Target, the UPF0125 protein FZO89_16185 from Gammaproteobacteria: MRVQVIRAWRERFEAQELDLPEGANVADALAATRIAQAGLAGYAIHGERTTRDAPLHHGDRLELLEPLLADPKDNRRRRARAQADKPAR

Starting binder, a 92-residue minibinder: NELENFSEEQLEILFDIRKAEIIQEFEEEAEEYGDSEAVAKAARKAIKELKKEAKKMSGLSGKKKLEKLFATYMKLKNELDEVIDEVEEAEQ

Structure prediction before any mutation:
């Protein structure tokens, strides 16, 4: 079966098409992809959050989710800093 | 801004990914403060509100949808952070 693994970086998507055995799950796709996985927060299939054990089907888009949450103690400061550092349009 | 480099189709995919990332963040905060019903309730409310607001964005262009999604995220995150701050303050 054919699935796509995608990760949305700041300025671009990184995507890889995989051929997996029938009955493969999210973990199998993660083992097969060359897309970097360090620092991921989680996984989704077509925008719906999922787990490593979830089954995959032909035509699925597995989305590698980035962490958006800062340390709770620094949350307000980090959020304020992030807004100040965003490029002006 | 990174949005300038994406097609309309890519912006629709990005919207779904960013929405899922926001939900993941709110769920992780609820888990981190798992002993607090106040934080868990606030996180579930934020997720429910996010999903409700996201459905209202369906008529917008990809850039407009993402901008409104980020604005909604910032509002909901501020509200959740206020609850977390209150819980942390009470625990001191």
């Amino acid at each position: 079966m054919r699935v796509q693994v995608i990760r949305a970086w700041r300025e671009r998507f990184e995507a890889q098409e995989l051929d997996l055995p029938e009955g493969a799950n999210v973990a199998d796709a993660l083992a097969a992809t060359r897309i970097a996985q360090a620092g991921l927060a989680g996984y989704a299939i077509h925008g719906e959050r999922t787990t490593r054990d979830a089954p995959l089907h032909h035509g699925d888009r597995l989305e590698l989710l980035e962490p958006l949450l800062a340390d709770p103690k620094d949350n307000r400061r980090r959020r304020a800093r992030a807004q100040a550092d965003k490029p002006a349009r | 801004n990174e949005l300038e480099n994406f097609s309309e189709e890519q912006l629709e995919i990005l919207f779904d990914i960013r929405k899922a990332e926001i939900i993941q963040e709110f769920e992780e905060e609820a888990e981190e403060y798992g002993d607090s019903e106040a934080v868990a309730k606030a996180a579930r409310k934020a997720i429910k509100e996010l999903k409700k607001e996201a459905k209202k964005m369906s008529g917008l262009s990809g850039k407009k949808k993402l901008e409104k999604l980020f604005a909604t995220y910032m509002k909901l995150k501020n509200e959740l952070d206020e609850v977390i701050d209150e819980v942390e303050e009470a625990e001191q």

The site spans target strands bearing A8, F13, A41, R61, E63 and L65, together with loops bearing R10 to R12, R49, E66 and L68. The binder lays its first helix across this surface, and its N-terminal loop rests on target R10 to F13. All structures and effects on binding described here are computed predictions, with no laboratory measurement behind them.

Mutations always refer to the binder. Each trial alters the incumbent, the best design so far, and is compared with it.

## Trial 1: positions 6, 10 and 78

What does F6P + Q10R + N78F do to the starting design?

Result: Predicted binding is essentially unchanged, and the starting design remains the incumbent. Binder F6 lies against target E11, R12 and F13. Proline gives up those contacts, but binder L3 takes them over, which may compensate. Arginine at 10 leans on target F13 as glutamine does, and position 78, in the third helix, makes no lasting contact either way.

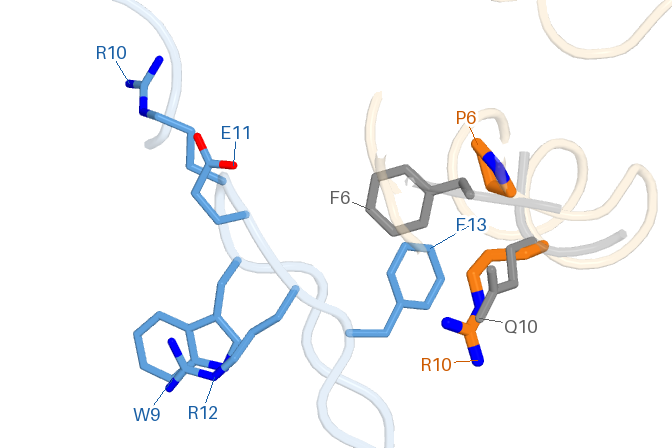
F6P and Q10R near target W9 to F13, with old side chains in gray, new ones in orange and target residues in blue. The close-ups each come from a single predicted structure, whose polar contacts are dashed; the discussion ignores those that don't recur across predictions.

## Trial 2: position 77

What happens when K77N puts a short, neutral side chain in the third helix?

Result: The mutation is predicted to be tolerated, without displacing the incumbent. The lysine only grazes target N75, and the asparagine only grazes target R76. Although the binder shifts on the target, there seems to be little here to lose at this stage.

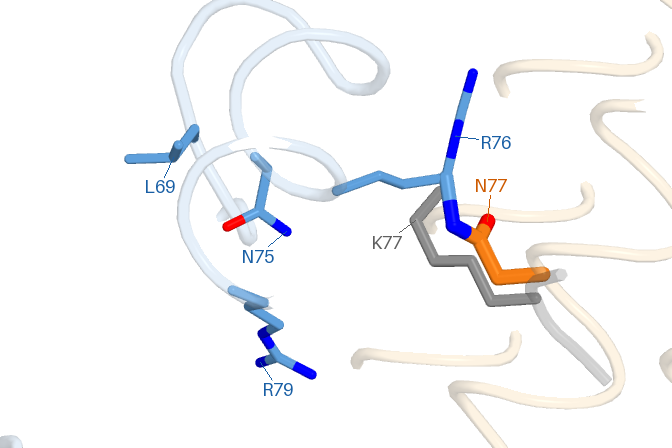
K77N beside target N75, R76 and R79.

## Trial 3: position 2

How does E2Q, which removes a charge from the N-terminal loop, fare?

Result: The calculation shows no real preference, so E2 stays. Glutamate rests against target R10 and E11, whereas glutamine reaches only E11. Neither the charge nor the touch on R10 appears essential.

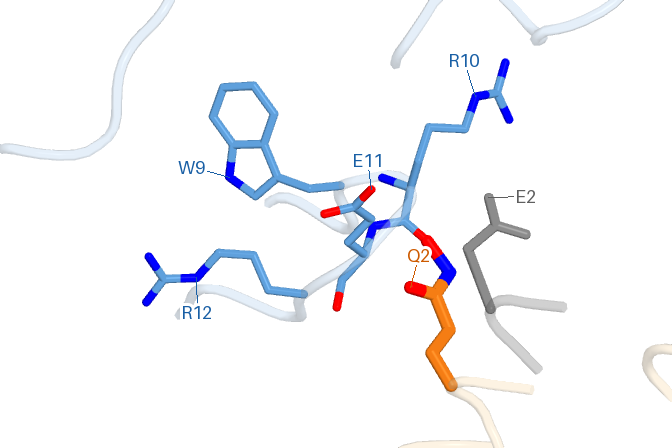
E2Q beside target R10 and E11.

## Trial 4: positions 14 and 24

What follows from L14I + Q24L in the first helix?

Result: The pair is favored by the calculation and becomes the incumbent. Isoleucine at 14 keeps leucine's contact with target F13. Binder Q24 hydrogen-bonds to target R49 and the backbone of A41; leucine surrenders those bonds but still lies against both residues and also reaches target L65. Meanwhile binder I13 gains target I6, and binder I17 loses target A8.

A nonpolar side chain plausibly suits the surface formed by target A41, L65 and the hydrocarbon stem of R49, though the two mutations share the credit.

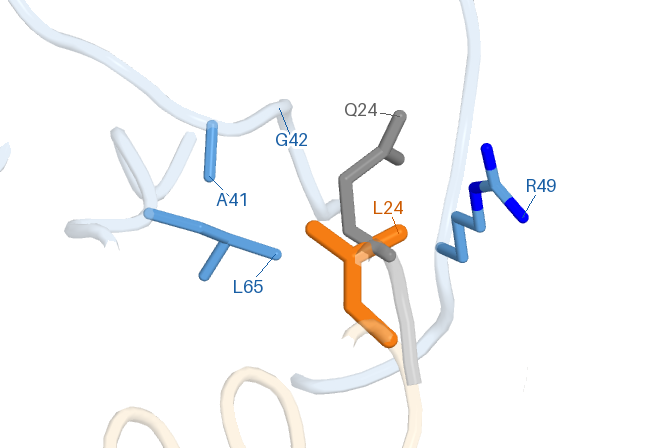
Q24L among target A41, G42, R49 and L65.

## Trial 5: positions 13, 14 and 24

How does the design respond to I13F + I14L + L24F, which adds two rings and restores leucine at 14?

Result: The modelled interface deteriorates, and the set is dropped. Phenylalanine at 13 meets target I6, F13 and R61, as isoleucine does. Leucine at 14, however, leaves target F13 and merely brushes A8, while phenylalanine at 24 loses target L65. The binder shifts, and its D85 gains a salt bridge to target R79. The added bulk may unseat the helix, but no single mutation can be blamed.

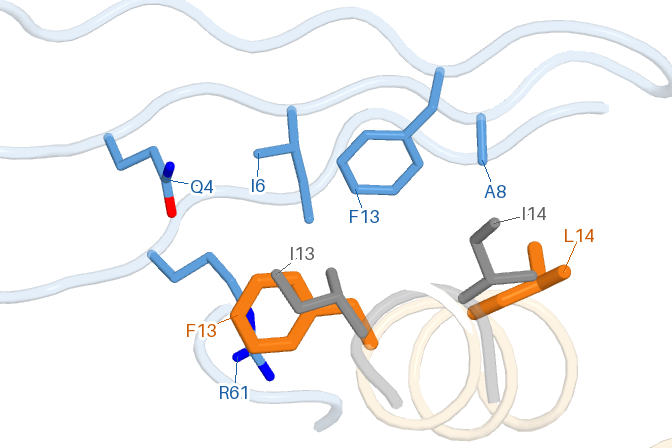
I13F and I14L near target I6, A8, F13 and R61.

## Trial 6: position 25

What is the effect of E25F, an acid-to-aromatic change in the first helix?

Result: Predicted binding is improved, and F25 is carried forward. Both side chains sit against target L68, but a ring offers that leucine a broad nonpolar face where glutamate brings a charge, which probably explains the gain. Binder Y33 also comes to rest on R81, in a target helix.

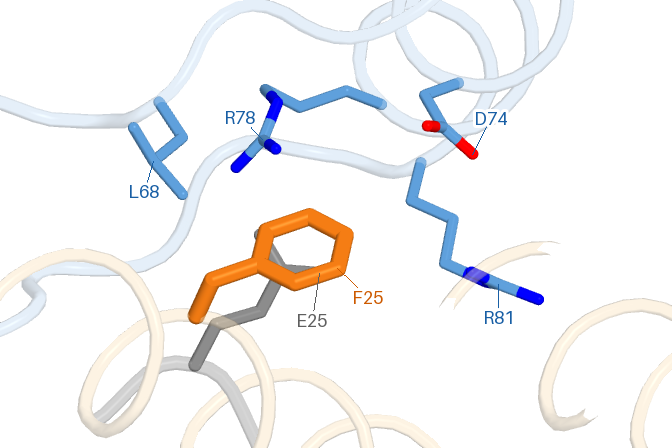
E25F with target L68, D74, R78 and R81.

## Trial 7: position 23

What does shortening a side chain by one carbon, with I23V, do?

Result: Valine comes out ahead in the prediction and joins the incumbent. In the design it replaces, I23 hardly reaches target R49, whereas V23 settles against it. The smaller side chain may let the helix sit more snugly on the arginine.

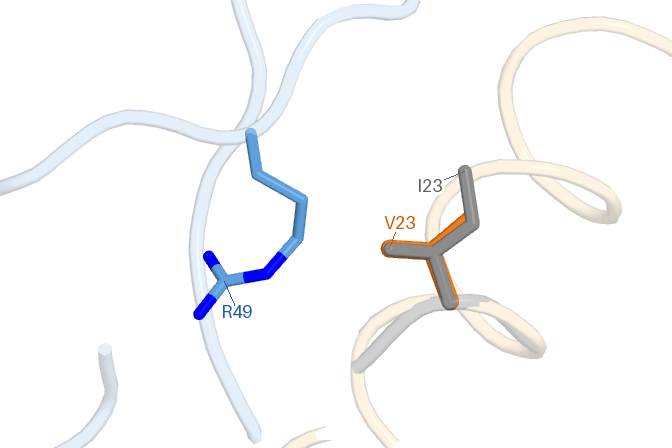
I23V beside target R49.

## Trial 8: position 25

How does F25Y, which adds a hydroxyl to the ring, compare?

Result: The two designs are about level in the prediction, and F25 stays. Tyrosine keeps the contact with target L68, consistent with the ring being what matters. Elsewhere, binder E31 loses its salt bridge to target R89, and binder E32 and D81 slip off target R81 and K73, at no evident cost.

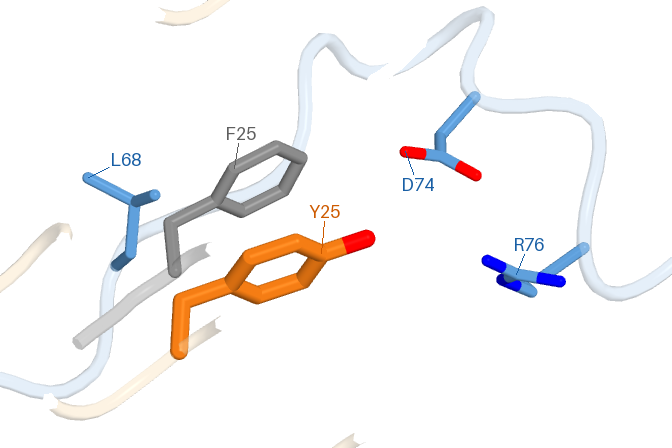
F25Y with target L68, D74 and R76.

## Trial 9: positions 21 and 46

What comes of E21S + A46L, in the first and second helices?

Result: The combination is predicted to be damaging and is set aside. Binder E21 lies along target L65 and E66 and hydrogen-bonds to the E66 backbone. Serine keeps that bond but trades the packing for contact with target L68. Binder R18 also loses its hold on target A8 and W9, backbone hydrogen bonds included. Position 46 has no stable target contact before or after, so E21S is the likelier cause, though it is not isolated.

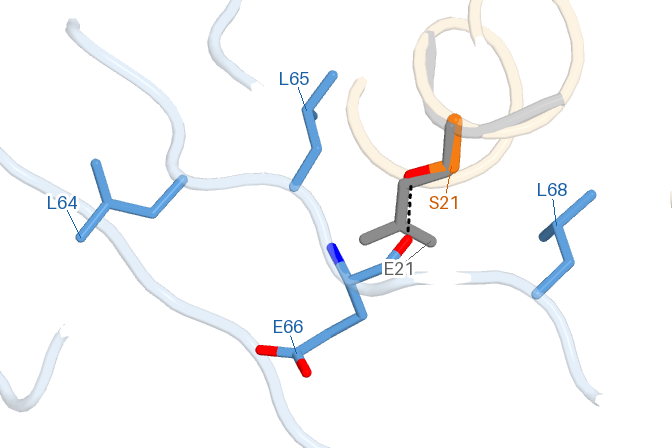
E21S beside target L65, E66 and L68.

## Trial 10: positions 2, 74 and 82

What does E2P + M74E + E82P do to the N-terminal loop and third helix?

Result: The modelled interface improves, and all three mutations enter the incumbent. Proline at 2 retains the contacts with target R10 and E11. Glutamate at 74, replacing a methionine with no lasting contact, lands near the like-charged target D71. Position 82 stays off the interface, while binder D81 and I84 lose touch with target K73 and R77.

These contacts do not explain the gain. Proline restricts the backbone, so a change in the binder's shape or flexibility is one possibility.

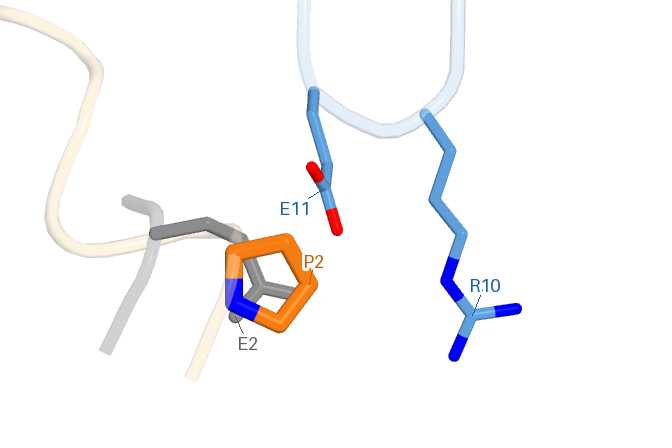
E2P beside target R10 and E11.

## Trial 11: positions 13 and 81

How does the incumbent take I13F + D81E?

Result: The pair is predicted to be tolerated but is not adopted. The ring at 13 matches isoleucine's contacts with target I6, F13 and R61, and binder I17 also reaches I6. Position 81 remains an acid close to target D74. This suggests that I13F alone does not account for trial 5, although the surrounding sequence differs.

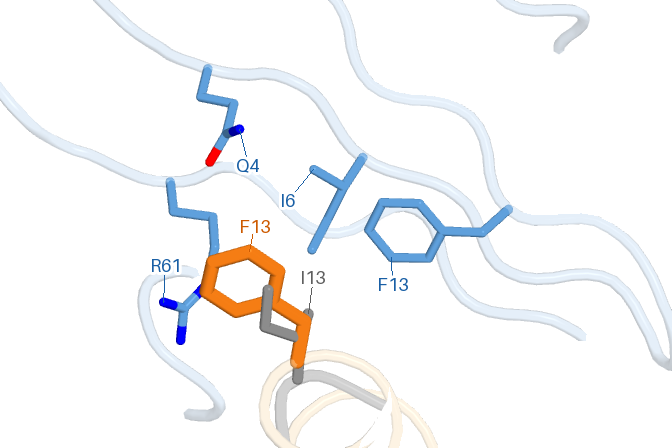
I13F among target I6, F13 and R61.

## Trial 12: position 85

What happens when D85W places a large ring in the third helix?

Result: Predicted binding stays about the same, and D85 is retained. The aspartate forms a salt bridge with target R77, while tryptophan only skims target K73 and R76. Binder E28 gains contact with target K86. The bridge appears dispensable, perhaps because water competes for exposed charges.

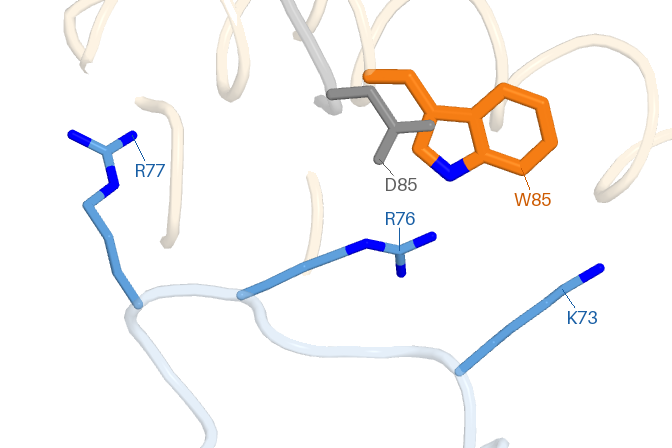
D85W near target K73, R76 and R77.

## Trial 13: position 74

What does trimming the side chain with E74A change?

Result: The calculation treats it as neutral, so E74 remains. Alanine removes the like-charge pairing with target D71 and makes no lasting contact itself. Binder F25 gains target D74, binder I84 regains target R77, and binder E91 forms a salt bridge with target R81, all without net benefit. The gain in trial 10 therefore seems not to depend on an acid at 74.

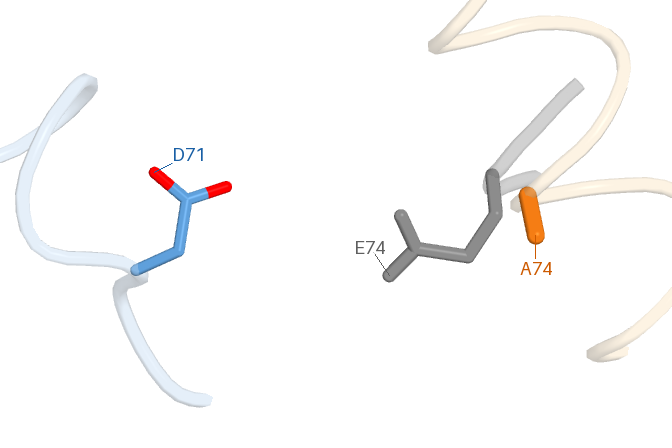
E74A near target D71.

## Trial 14: position 21

How does an imidazole ring, introduced by E21H, fare in the first helix?

Result: Histidine is strongly disfavored by the calculation, and E21 stays. It keeps target L65 and the hydrogen bond to the E66 backbone, but its packing moves from E66 to L68. Binder R18 loses its packing on target A8 and its bond to the W9 backbone, and binder E31 loses its salt bridge to target R89. As with serine, the bond to E66 is evidently not enough, and a change at 21 disturbs R18, one helical turn away.

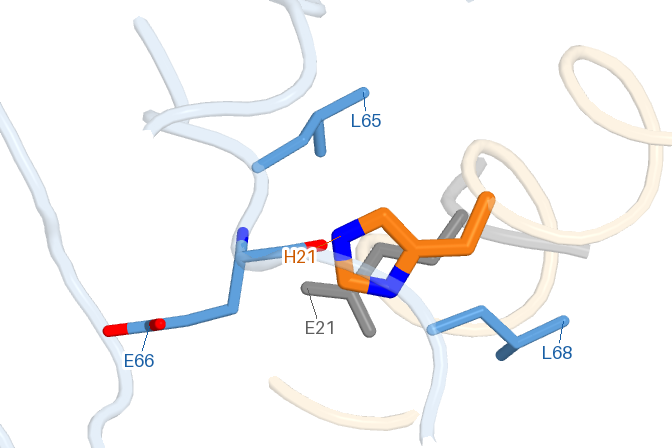
E21H beside target L65, E66 and L68.

## Trial 15: position 32

What is the effect of E32D, which keeps the charge but shortens its reach?

Result: The change is predicted to be tolerated, and the incumbent stands. Binder E32 lies against target R81 and forms salt bridges with both R81 and K86. Aspartate holds only K86, so the link to R81 appears optional.

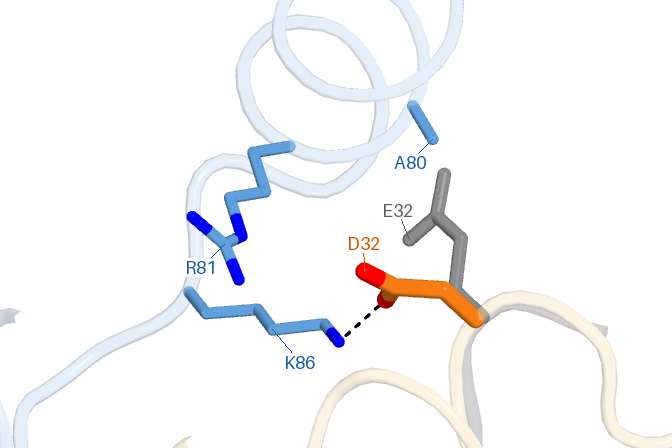
E32D near target R81 and K86.

## Trial 16: position 21

What does the nonpolar substitution E21L do?

Result: Leucine falls far behind in the prediction and is discarded. It touches target E66, P67 and L68, but leaves L65 and loses the hydrogen bond to the E66 backbone. Binder R18 again lets go of target A8 and W9. New contacts from binder I14, D16 and I17 to target A8, G47 and L65, respectively, do not make up for this.

Every replacement at 21 moves toward target L68 and loosens R18, suggesting that glutamate helps hold this stretch of helix in position.

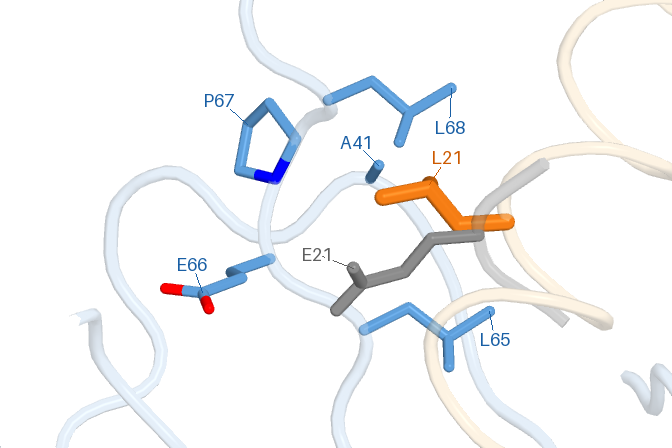
E21L with target L65, E66, P67 and L68.

## Trial 17: positions 24 and 91

How does the design respond to L24E + E91K, which changes charge in the first and third helices?

Result: Predicted binding is sharply reduced, and neither mutation is kept. Glutamate at 24 still meets target A41 and R49 and even adds a salt bridge to R49. Position 91 has no stable contact in either form. Binder E31 and K51 lose their bridges to target R89 and E48, and binder E29 ends up near the like-charged target D74.

Pressing a charge against target A41 may cost more in lost hydration than the new bridge repays, although E91K could also contribute.

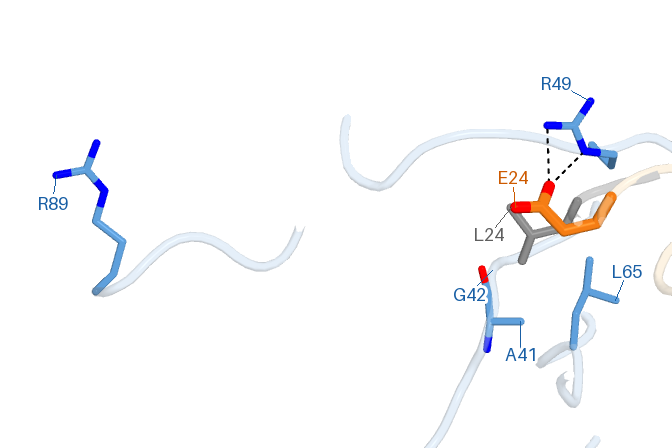
L24E with target A41, R49, L65 and R89.

## Trial 18: position 73

What happens when Y73F removes a hydroxyl in the third helix?

Result: Predicted binding is effectively unchanged, leaving Y73 in place. Either ring rests on target L68, so, as at position 25, the hydroxyl seems to matter little.

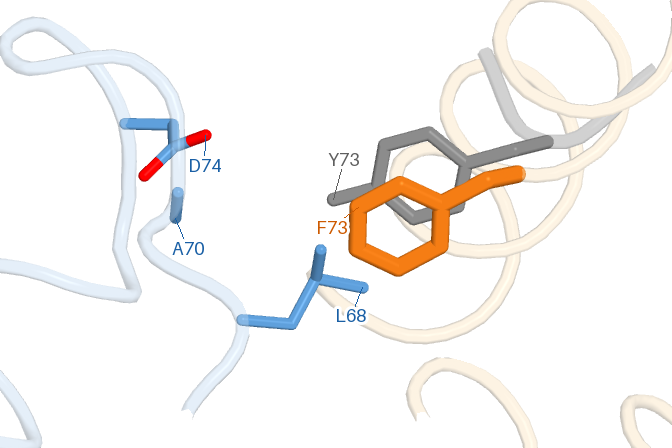
Y73F with target L68, A70 and D74.

## What the target wants

The best design is the incumbent from trial 10, carrying E2P + L14I + I23V + Q24L + E25F + M74E + E82P. It comes out far ahead of the starting design in the prediction, and its interface is modelled with confidence.

Its sequence: NPLENFSEEQLEIIFDIRKAEIVLFFEEEAEEYGDSEAVAKAARKAIKELKKEAKKMSGLSGKKKLEKLFATYEKLKNELDPVIDEVEEAEQ

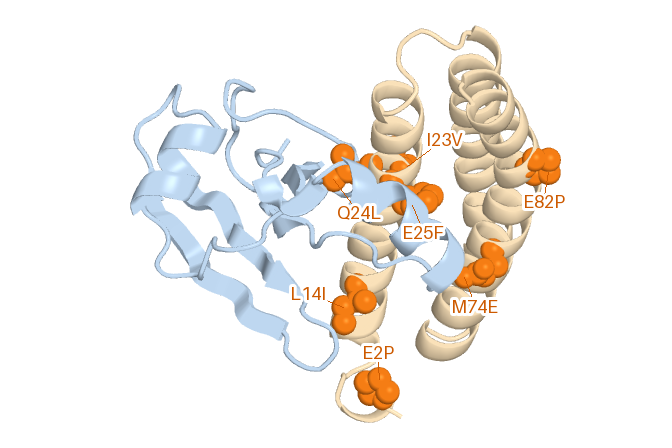
The whole final complex, with the target in pale blue, the binder in pale orange and side chains that differ from the start as orange spheres.

The predictions favor a binder whose first helix presents nonpolar side chains along the site: I13 and I14 at target F13, V23 at target R49, L24 at target A41 and R49, and an aromatic ring at 25 on target L68. The changes at 23 and 25 each help alone, while I14 and L24 are supported only as a pair. Within this stretch, the predictions favor keeping binder E21 on target L65 and E66, along with binder R18 and its hydrogen bonds to the backbone of target A8 and W9.

Binder acids also pair with target arginines: D16 with R61, E27 with R49, and E29, E31, E32, D85 and E88 with the basic C-terminal region. Those varied, at 32 and 85, have latitude in the model, as do positions 73 and 74.

The calculations argue most clearly against replacing E21. With less certainty, since other mutations came along, they also disfavor an acid or a bulky ring at 24, even when the acid brings an extra salt bridge.